Student: What surface of the target does the binder cover?

Tutor: It covers a patch of helices and loops, largely nonpolar with several acidic side chains, on TagF, a type VI secretion system-associated protein from Xanthobacteraceae. All structures and effects on binding here are computed from predictions of the interface, not measured.

Student: The target sequence is: MPPDTLRGERSGGAGCGLFGKIPSKDDFLRRGLPMSFVAPWDAWLTRMMATGAEPTDAAWTAAYLTSPPWRFALDPGLAGPQGWIGVVASSLDRFGRAFPLTLAAPFARPLGILDLHEETRPFTDAMEAMVLQVIEGALDVDAAAAGLPGLAARLLPPAAENAVRRMTPEGASRADRTWVLTGRPLPSVGGAAADLLTWSLRAGAGGPVGLSCWWHEGWEGEPPAWLMTRGLPAPEMFLRMMDGRWSRAAGAECP

The starting 65-residue minibinder is: SEEARRLGRHLLARLEGDGDPKSLKILRRAVTFILDVPEYFGESAPELLRFARERIARIEEEMRR

The predicted pose of the binder on its target:
């Protein structure tokens, strides 16, 4: 067959990128991220913004504008077929319309997601700095997009080769619980215990489920926080991520 | 407007509440929003900007110690 089947040779570096809004622009930005990520991510964030998008909800808006950047890891299937690691930060467009800016890179670790915050810190530190610099106008959007694959290659540990052990969407049909931990420093479970706990959480009563894990390194008198949920966060949990009022979350603690 | 004043009060309350060095990131982002989209903050913008800049300067001075 013809060599025109070589389309795949350009896909290896095209997965990293940016999506969202910044104050200097009047439209959405999209660089490098495939639509298989952007479409479900946009839909999720649109639902989160709609929950408190009333122009008169000053408390929600203040919480949004002062929320910490959140680092995240997504199992395959939550935002397209790949797993992801990234950072999302609250932003505005030029007209003051709220929508976050996201940086993301393809990445999956089928076991050990609980300690991923520790293992990926050099890369997620760089991503957090980058997302904030782009929002501030200190780093050009196209320069950020061009630099992100190189940062991932240099700082992100190799994805596990057995990351093809897939979590199917069928297992995510149950109402999700969220586990939240806070502390200085954030706890590390480590080793076989982290693997066993991760496996048990993915196995859930409804079968295998995709997990997302979220963390920040401490903000505004808020201690570092870590959370994990089946699927992507629900609107109530997203609000708690913005305001840090964990006592109002549905009371769930890590099992 | 009344809306902008309410936002200003809520935002000021959230920005006042720390001495954590990592709050610089939130304060700098807030400054960016106020400078780039000042009409969204209305007549609160000058007070918010002054507070954020003074807080940034204080935190940076403390970090040099």
């Amino acid at each position: 067959m013809p060599p025109d089947t070589l389309r795949g040779e350009r896909s290896g570096g095209a997965g990293c990128g940016l999506f969202g809004k910044i104050p200097s622009k009047d439209d959405f930005l999209r660089r490098g991220l495939p639509m298989s990520f952007v479409a479900p991510w946009d839909a999720w964030l649109t639902r989160m913004m709609a929950t408190g998008a009333e122009p008169t909800d000053a408390a929600w808006t203040a919480a949004y504008l002062t929320s910490p950047p959140w680092r995240f890891a997504l199992d395959p299937g939550l935002a397209g077929p790949q797993g992801w690691i990234g950072v999302v930060a609250s932003s505005l467009d030029r007209f003051g319309r709220a929508f976050p800016l996201t940086l993301a890179a393809p990445f999956a670790r089928p076991l050990g997601i609980l300690d991923l915050h520790e293992e990926t810190r050099p890369f997620t530190d760089a991503m957090e700095a980058m997302v904030l610099q782009v929002i501030e106008g200190a780093l050009d959007v196209d320069a950020a997009a061009a630099g992100l694959p190189g940062l991932a290659a240099r700082l992100l540990p190799p994805a596990a080769e057995n990351a093809v052990r897939r979590m199917t969407p069928e297992g995510a049909s149950r109402a999700d619980r969220t586990w939240v931990l806070t502390g200085r420093p954030l706890p590390s479970v480590g080793g076989a215990a982290a693997d066993l706990l991760t496996w048990s959480l993915r196995a859930g009563a409804g079968g295998p489920v995709g997990l997302s894990c979220w963390w920040h390194e401490g903000w505004e008198g808020e201690p570092p926080a870590w959370l994990m949920t089946r699927g992507l966060p629900a609107p109530e949990m997203f609000l708690r991520m913005m305001d840090g009022r964990w006592s109002r979350a549905a009371g769930a603690e890590c099992p | 407007s009344e809306e902008a004043r309410r936002l200003g009060r809520h935002l000021l309350a959230r920005l006042e509440g720390d001495g954590d060095p990592k709050s610089l990131k939130i304060l700098r982002r807030a400054v960016t929003f106020i400078l780039d989209v000042p009409e969204y903050f209305g007549e609160s913008a000058p007070e918010l900007l002054r507070f954020a800049r003074e807080r940034i300067a204080r935190i940076e001075e403390e970090m040099r110690r």

What happens in the first trial, with R14H and K22S?

Tutor: The binder's R14, in helix 1, lies against target A62 and A63 and hydrogen-bonds to T66 and the M242 backbone. Its K22, in helix 2, touches target E217 and G218. The pair ranks far lower, with no reliable placement of the binder. Shorter side chains may not reach those partners, but neither substitution can be blamed alone.

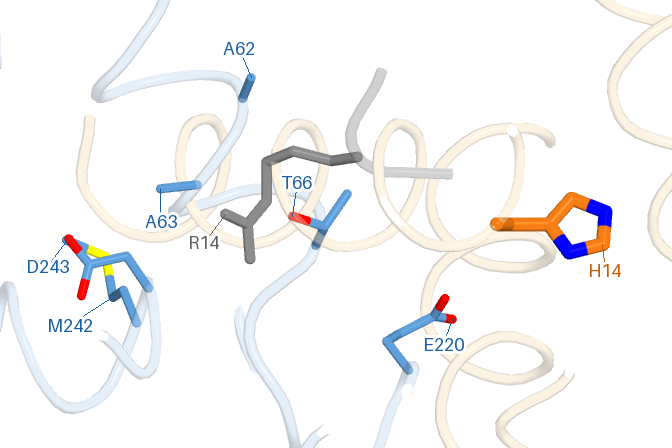
R14H is laid onto the earlier pose, with the old side chain gray, the new one orange, and target residues including A62, T66 and M242 blue. Dashes in these pictures mark polar contacts in a single prediction; a bond that most other predictions lack is treated as absent in the text.

Student: What about H10R?

Tutor: H10, in helix 1, rests on target A58 and A59. Arginine ranks far worse and leaves the binding position uncertain. A compact ring may suit these small alanines better than a long, charged chain.

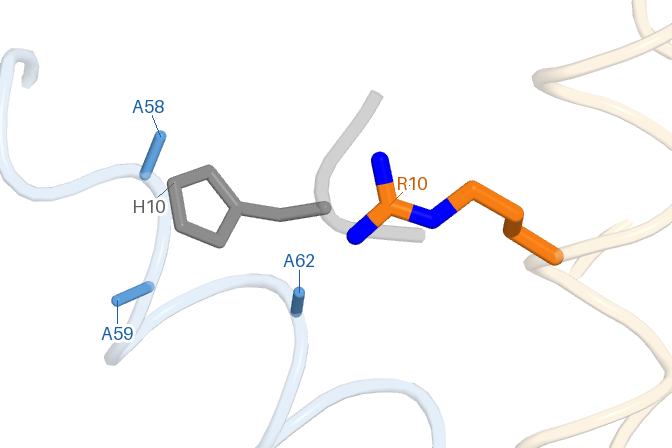
H10R is overlaid on the earlier pose beside target A58, A59 and A62.

Student: And F41Y?

Tutor: F41, in a binder loop, contacts target L65. This variant comes out far behind in the prediction. No dependable complex emerges, perhaps because the added hydroxyl is costly to bury against leucine.

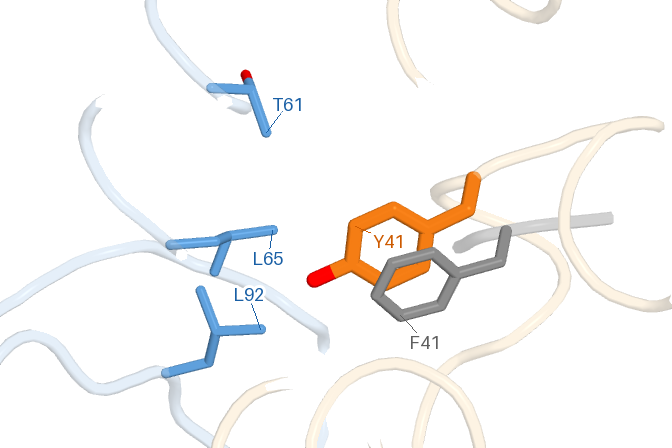
F41Y is shown with target T61, L65 and L92.

Student: How does K22M fare?

Tutor: It replaces the lysine beside target E217 and G218, and ranks far lower. The binder has no convincing placement. Methionine keeps much of the length, so the missing positive charge near an acidic loop is a plausible cause.

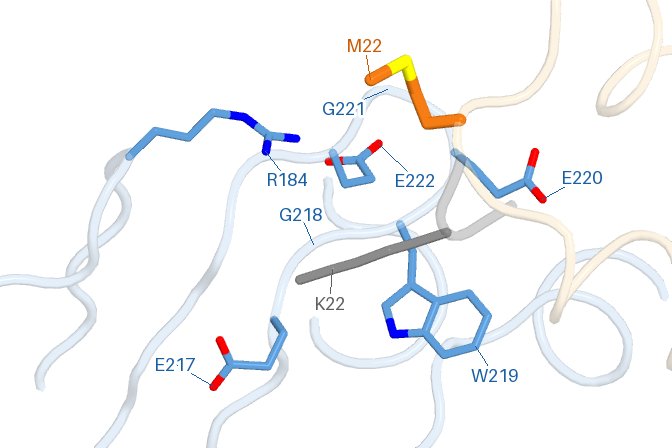
K22M is laid onto the earlier pose near target E217, G218 and W219.

Student: What does V37D do?

Tutor: The binder's loop residue V37 leans on target R94. Aspartate ranks far worse, and the pose becomes uncertain. A salt bridge might seem available, but the largely nonpolar surroundings probably disfavor a carboxylate.

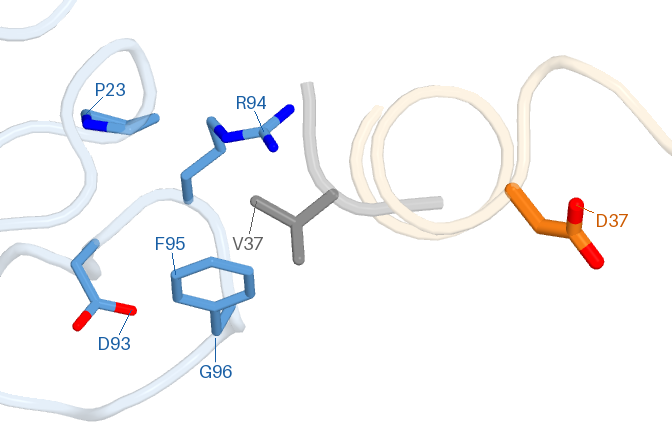
V37D is overlaid on the earlier pose near target P23, R94 and F95.

Student: And L35R?

Tutor: L35, in helix 2, has no consistent contact with the target. The variant ranks far higher and becomes the best design so far. R35 hydrogen-bonds to the backbone of target E136, which may help settle the helix. Elsewhere, binder L7 reaches target L65, and binder S23 and R29 gain backbone-mediated hydrogen bonds with target E220 and S90, although binder K25 loses its salt bridge to target E128.

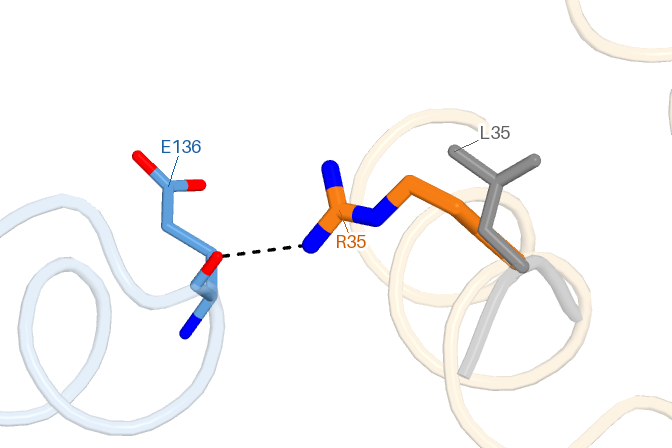
L35R appears beside target E136.

Student: With R35 carried forward, what about L11H?

Tutor: L11, in helix 1, sits against target A62. Histidine comes out far behind. It still touches A62, but binder L7 and R14 lose contact with target L65 and A63, respectively. A polar ring may seat this helix less well.

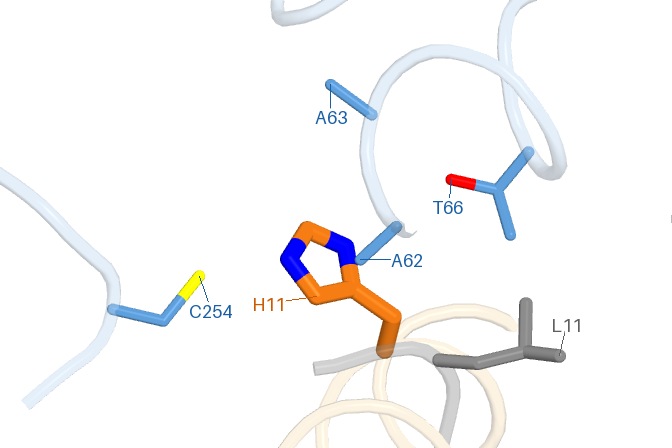
L11H is shown near target A62, A63 and T66, with the old binder laid onto the new pose.

Student: What if L11E and R14E come together?

Tutor: Both old residues touch target A62, and binder R14 also meets A63 and hydrogen-bonds to T66. The combination ranks far worse, without a trustworthy pose. Negative charges probably suit this alanine-rich patch poorly, though their separate effects are unknown.

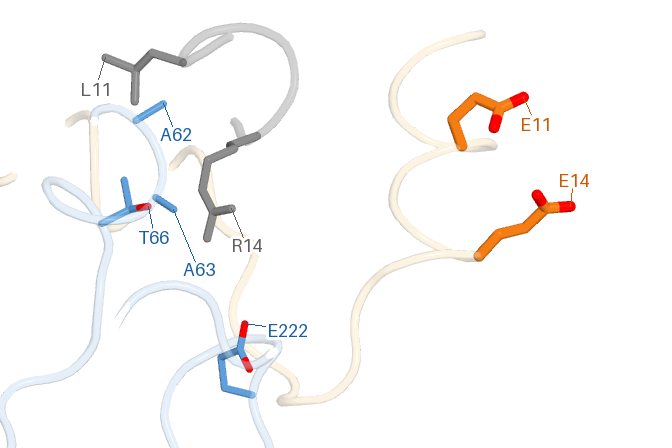
L11E and R14E are laid onto the earlier pose by target A62, A63 and T66.

Student: How about F41L?

Tutor: This removes the ring resting on target L65, and the design ranks far lower. L41 makes no lasting contact, and binder L7 also leaves L65. Together with the tyrosine result, this suggests that the site favors both phenylalanine's reach and its nonpolar tip.

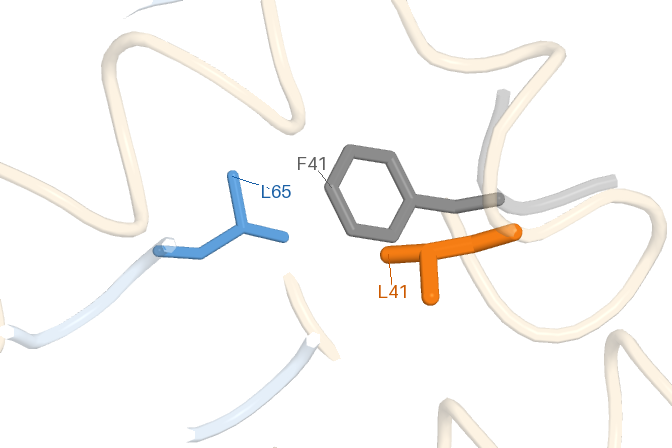
F41L is drawn with target L65.

Student: What happens with G19N and E39R?

Tutor: Both sit in binder loops: G19 has no stable target contact, and E39 only grazes target R94. The pair ranks higher, giving a new best design so far. Neither new residue holds a target contact, so direct interactions don't explain the result, and neither substitution earns sole credit. Among the shifts elsewhere, the backbone of binder D18 hydrogen-bonds to target E220, and binder K25 regains target E128 and L132.

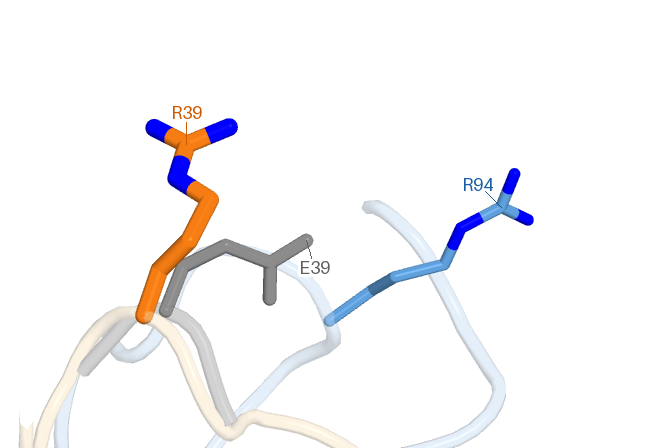
E39R is shown near target R94.

Student: Keeping those, what does D20G do?

Tutor: D20, in the loop before helix 2, lies against target E220. Glycine ranks worse. That contact disappears, as do the hydrogen bonds from binder D18 and S23 to E220, possibly because glycine loosens the loop.

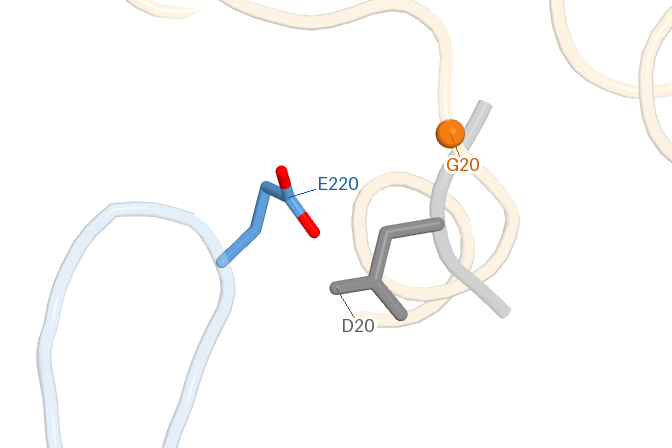
D20G appears with target E220.

Student: And D18L, in the same loop?

Tutor: D18 bonds to target E220 through its backbone, but also puts a negative charge near that glutamate. Leucine comes out ahead and joins the best design so far. L18 nestles against target W219, while binder D20 gains contact with W219 and a hydrogen bond to the E220 backbone. Nonpolar packing probably helps. Charge relief is less clear, since D20 now approaches E220's charge, and binder S23 and R55 lose their bonds to E220.

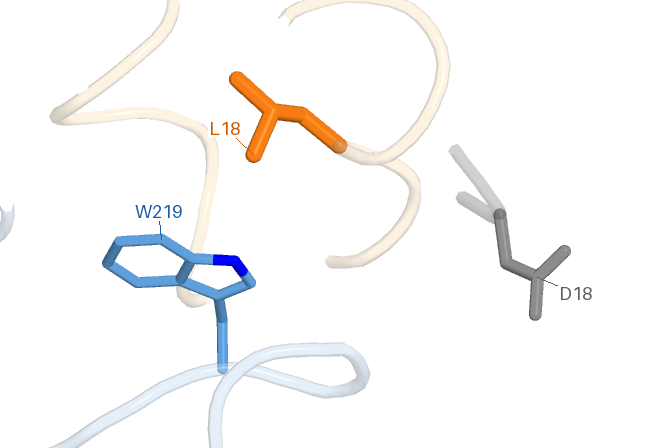
D18L is shown beside target W219, with the old binder laid onto the new pose.

Student: How does R6K compare with that design?

Tutor: R6, in helix 1, just brushes target T56 and A58. Lysine ranks about the same and is not kept. It skims the same residues, as might be expected of a similar side chain at the interface's edge.

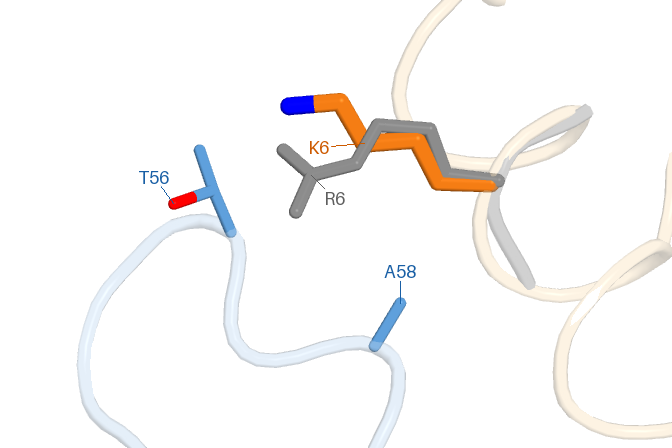
R6K is drawn with target T56 and A58.

Student: What about R6E with R35K?

Tutor: Besides R6's light contact with target T56 and A58, R35 now only grazes target E136. The pair comes out roughly level, so both arginines stay. E6 rests on target A58, while K35 has no persistent partner. Neither arginine seems essential in this design, although the substitutions could offset each other.

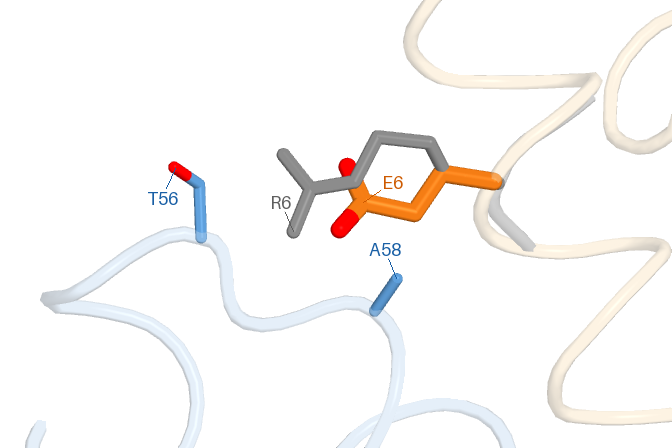
R6E appears near target T56 and A58.

Student: And K25G?

Tutor: K25, in helix 2, forms a salt bridge with target E128 and touches L132. The ranking hardly moves, and lysine stays. G25 has only faint contact with target L132 and E136, but binder R29 picks up target L132 and S90, which may compensate.

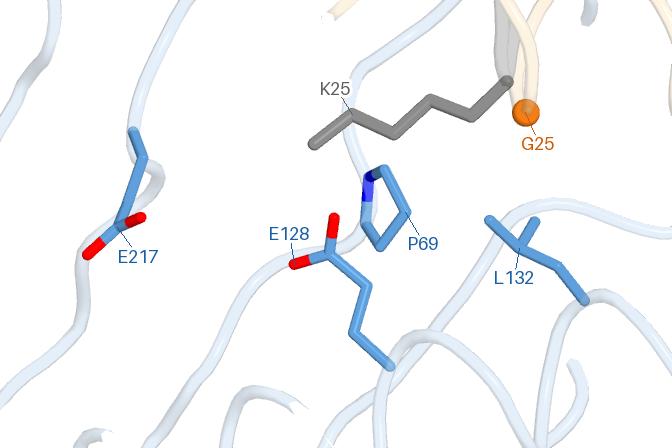
K25G is shown with target P69, E128, L132 and E217.

Student: What does L7V change?

Tutor: L7, in helix 1, lies on target T61 and A62. Valine ranks about equally and is not carried forward. It meets target A58 and T61, suggesting that a smaller nonpolar side chain can serve here too.

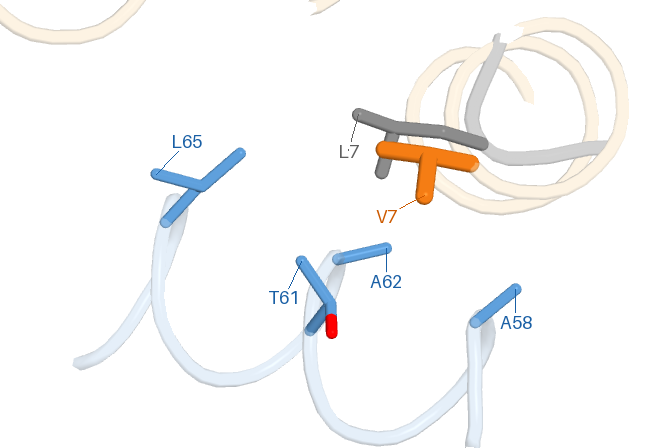
L7V is drawn among target A58, T61, A62 and L65.

Student: Which design is best overall?

Tutor: The one carrying D18L, G19N, L35R and E39R, which ranks far higher than the start and has a confidently predicted interface. Its sequence is: SEEARRLGRHLLARLEGLNDPKSLKILRRAVTFIRDVPRYFGESAPELLRFARERIARIEEEMRR

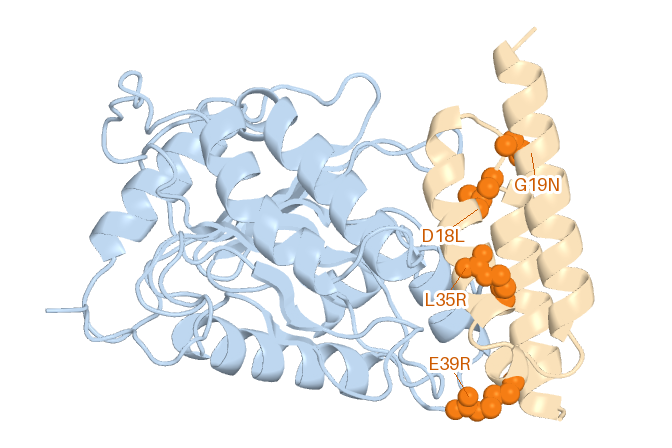
The whole final complex shows the target in pale blue and the binder in pale orange, with side chains that differ from the start as orange spheres.

Student: So what does this target want from a binder?

Tutor: The predictions favor a nonpolar center, with phenylalanine at binder position 41 against target L65 and valine at 37 beside target P23. Binder F33 and Y40 share that region, I26 touches target T66 and W219, and R29 bonds to the backbone of target L65 and S67, though no trial varies these binder residues.

Along target A58 to T66, they favor a binder helix with an aliphatic residue at 7, histidine at 10, leucine at 11 and probably arginine at 14. Near target W219 and E220, they prefer leucine at binder position 18, aspartate over glycine at 20, and lysine at 22. Arginine outranks leucine at 35, where lysine may also serve, and N19 with R39 is favored as a pair. Positions 6 and 25 look tolerant.

The predictions argue against adding charge or polarity at binder positions 10, 11, 37 and 41, shrinking the side chain at 41, or removing the positive charge at 22.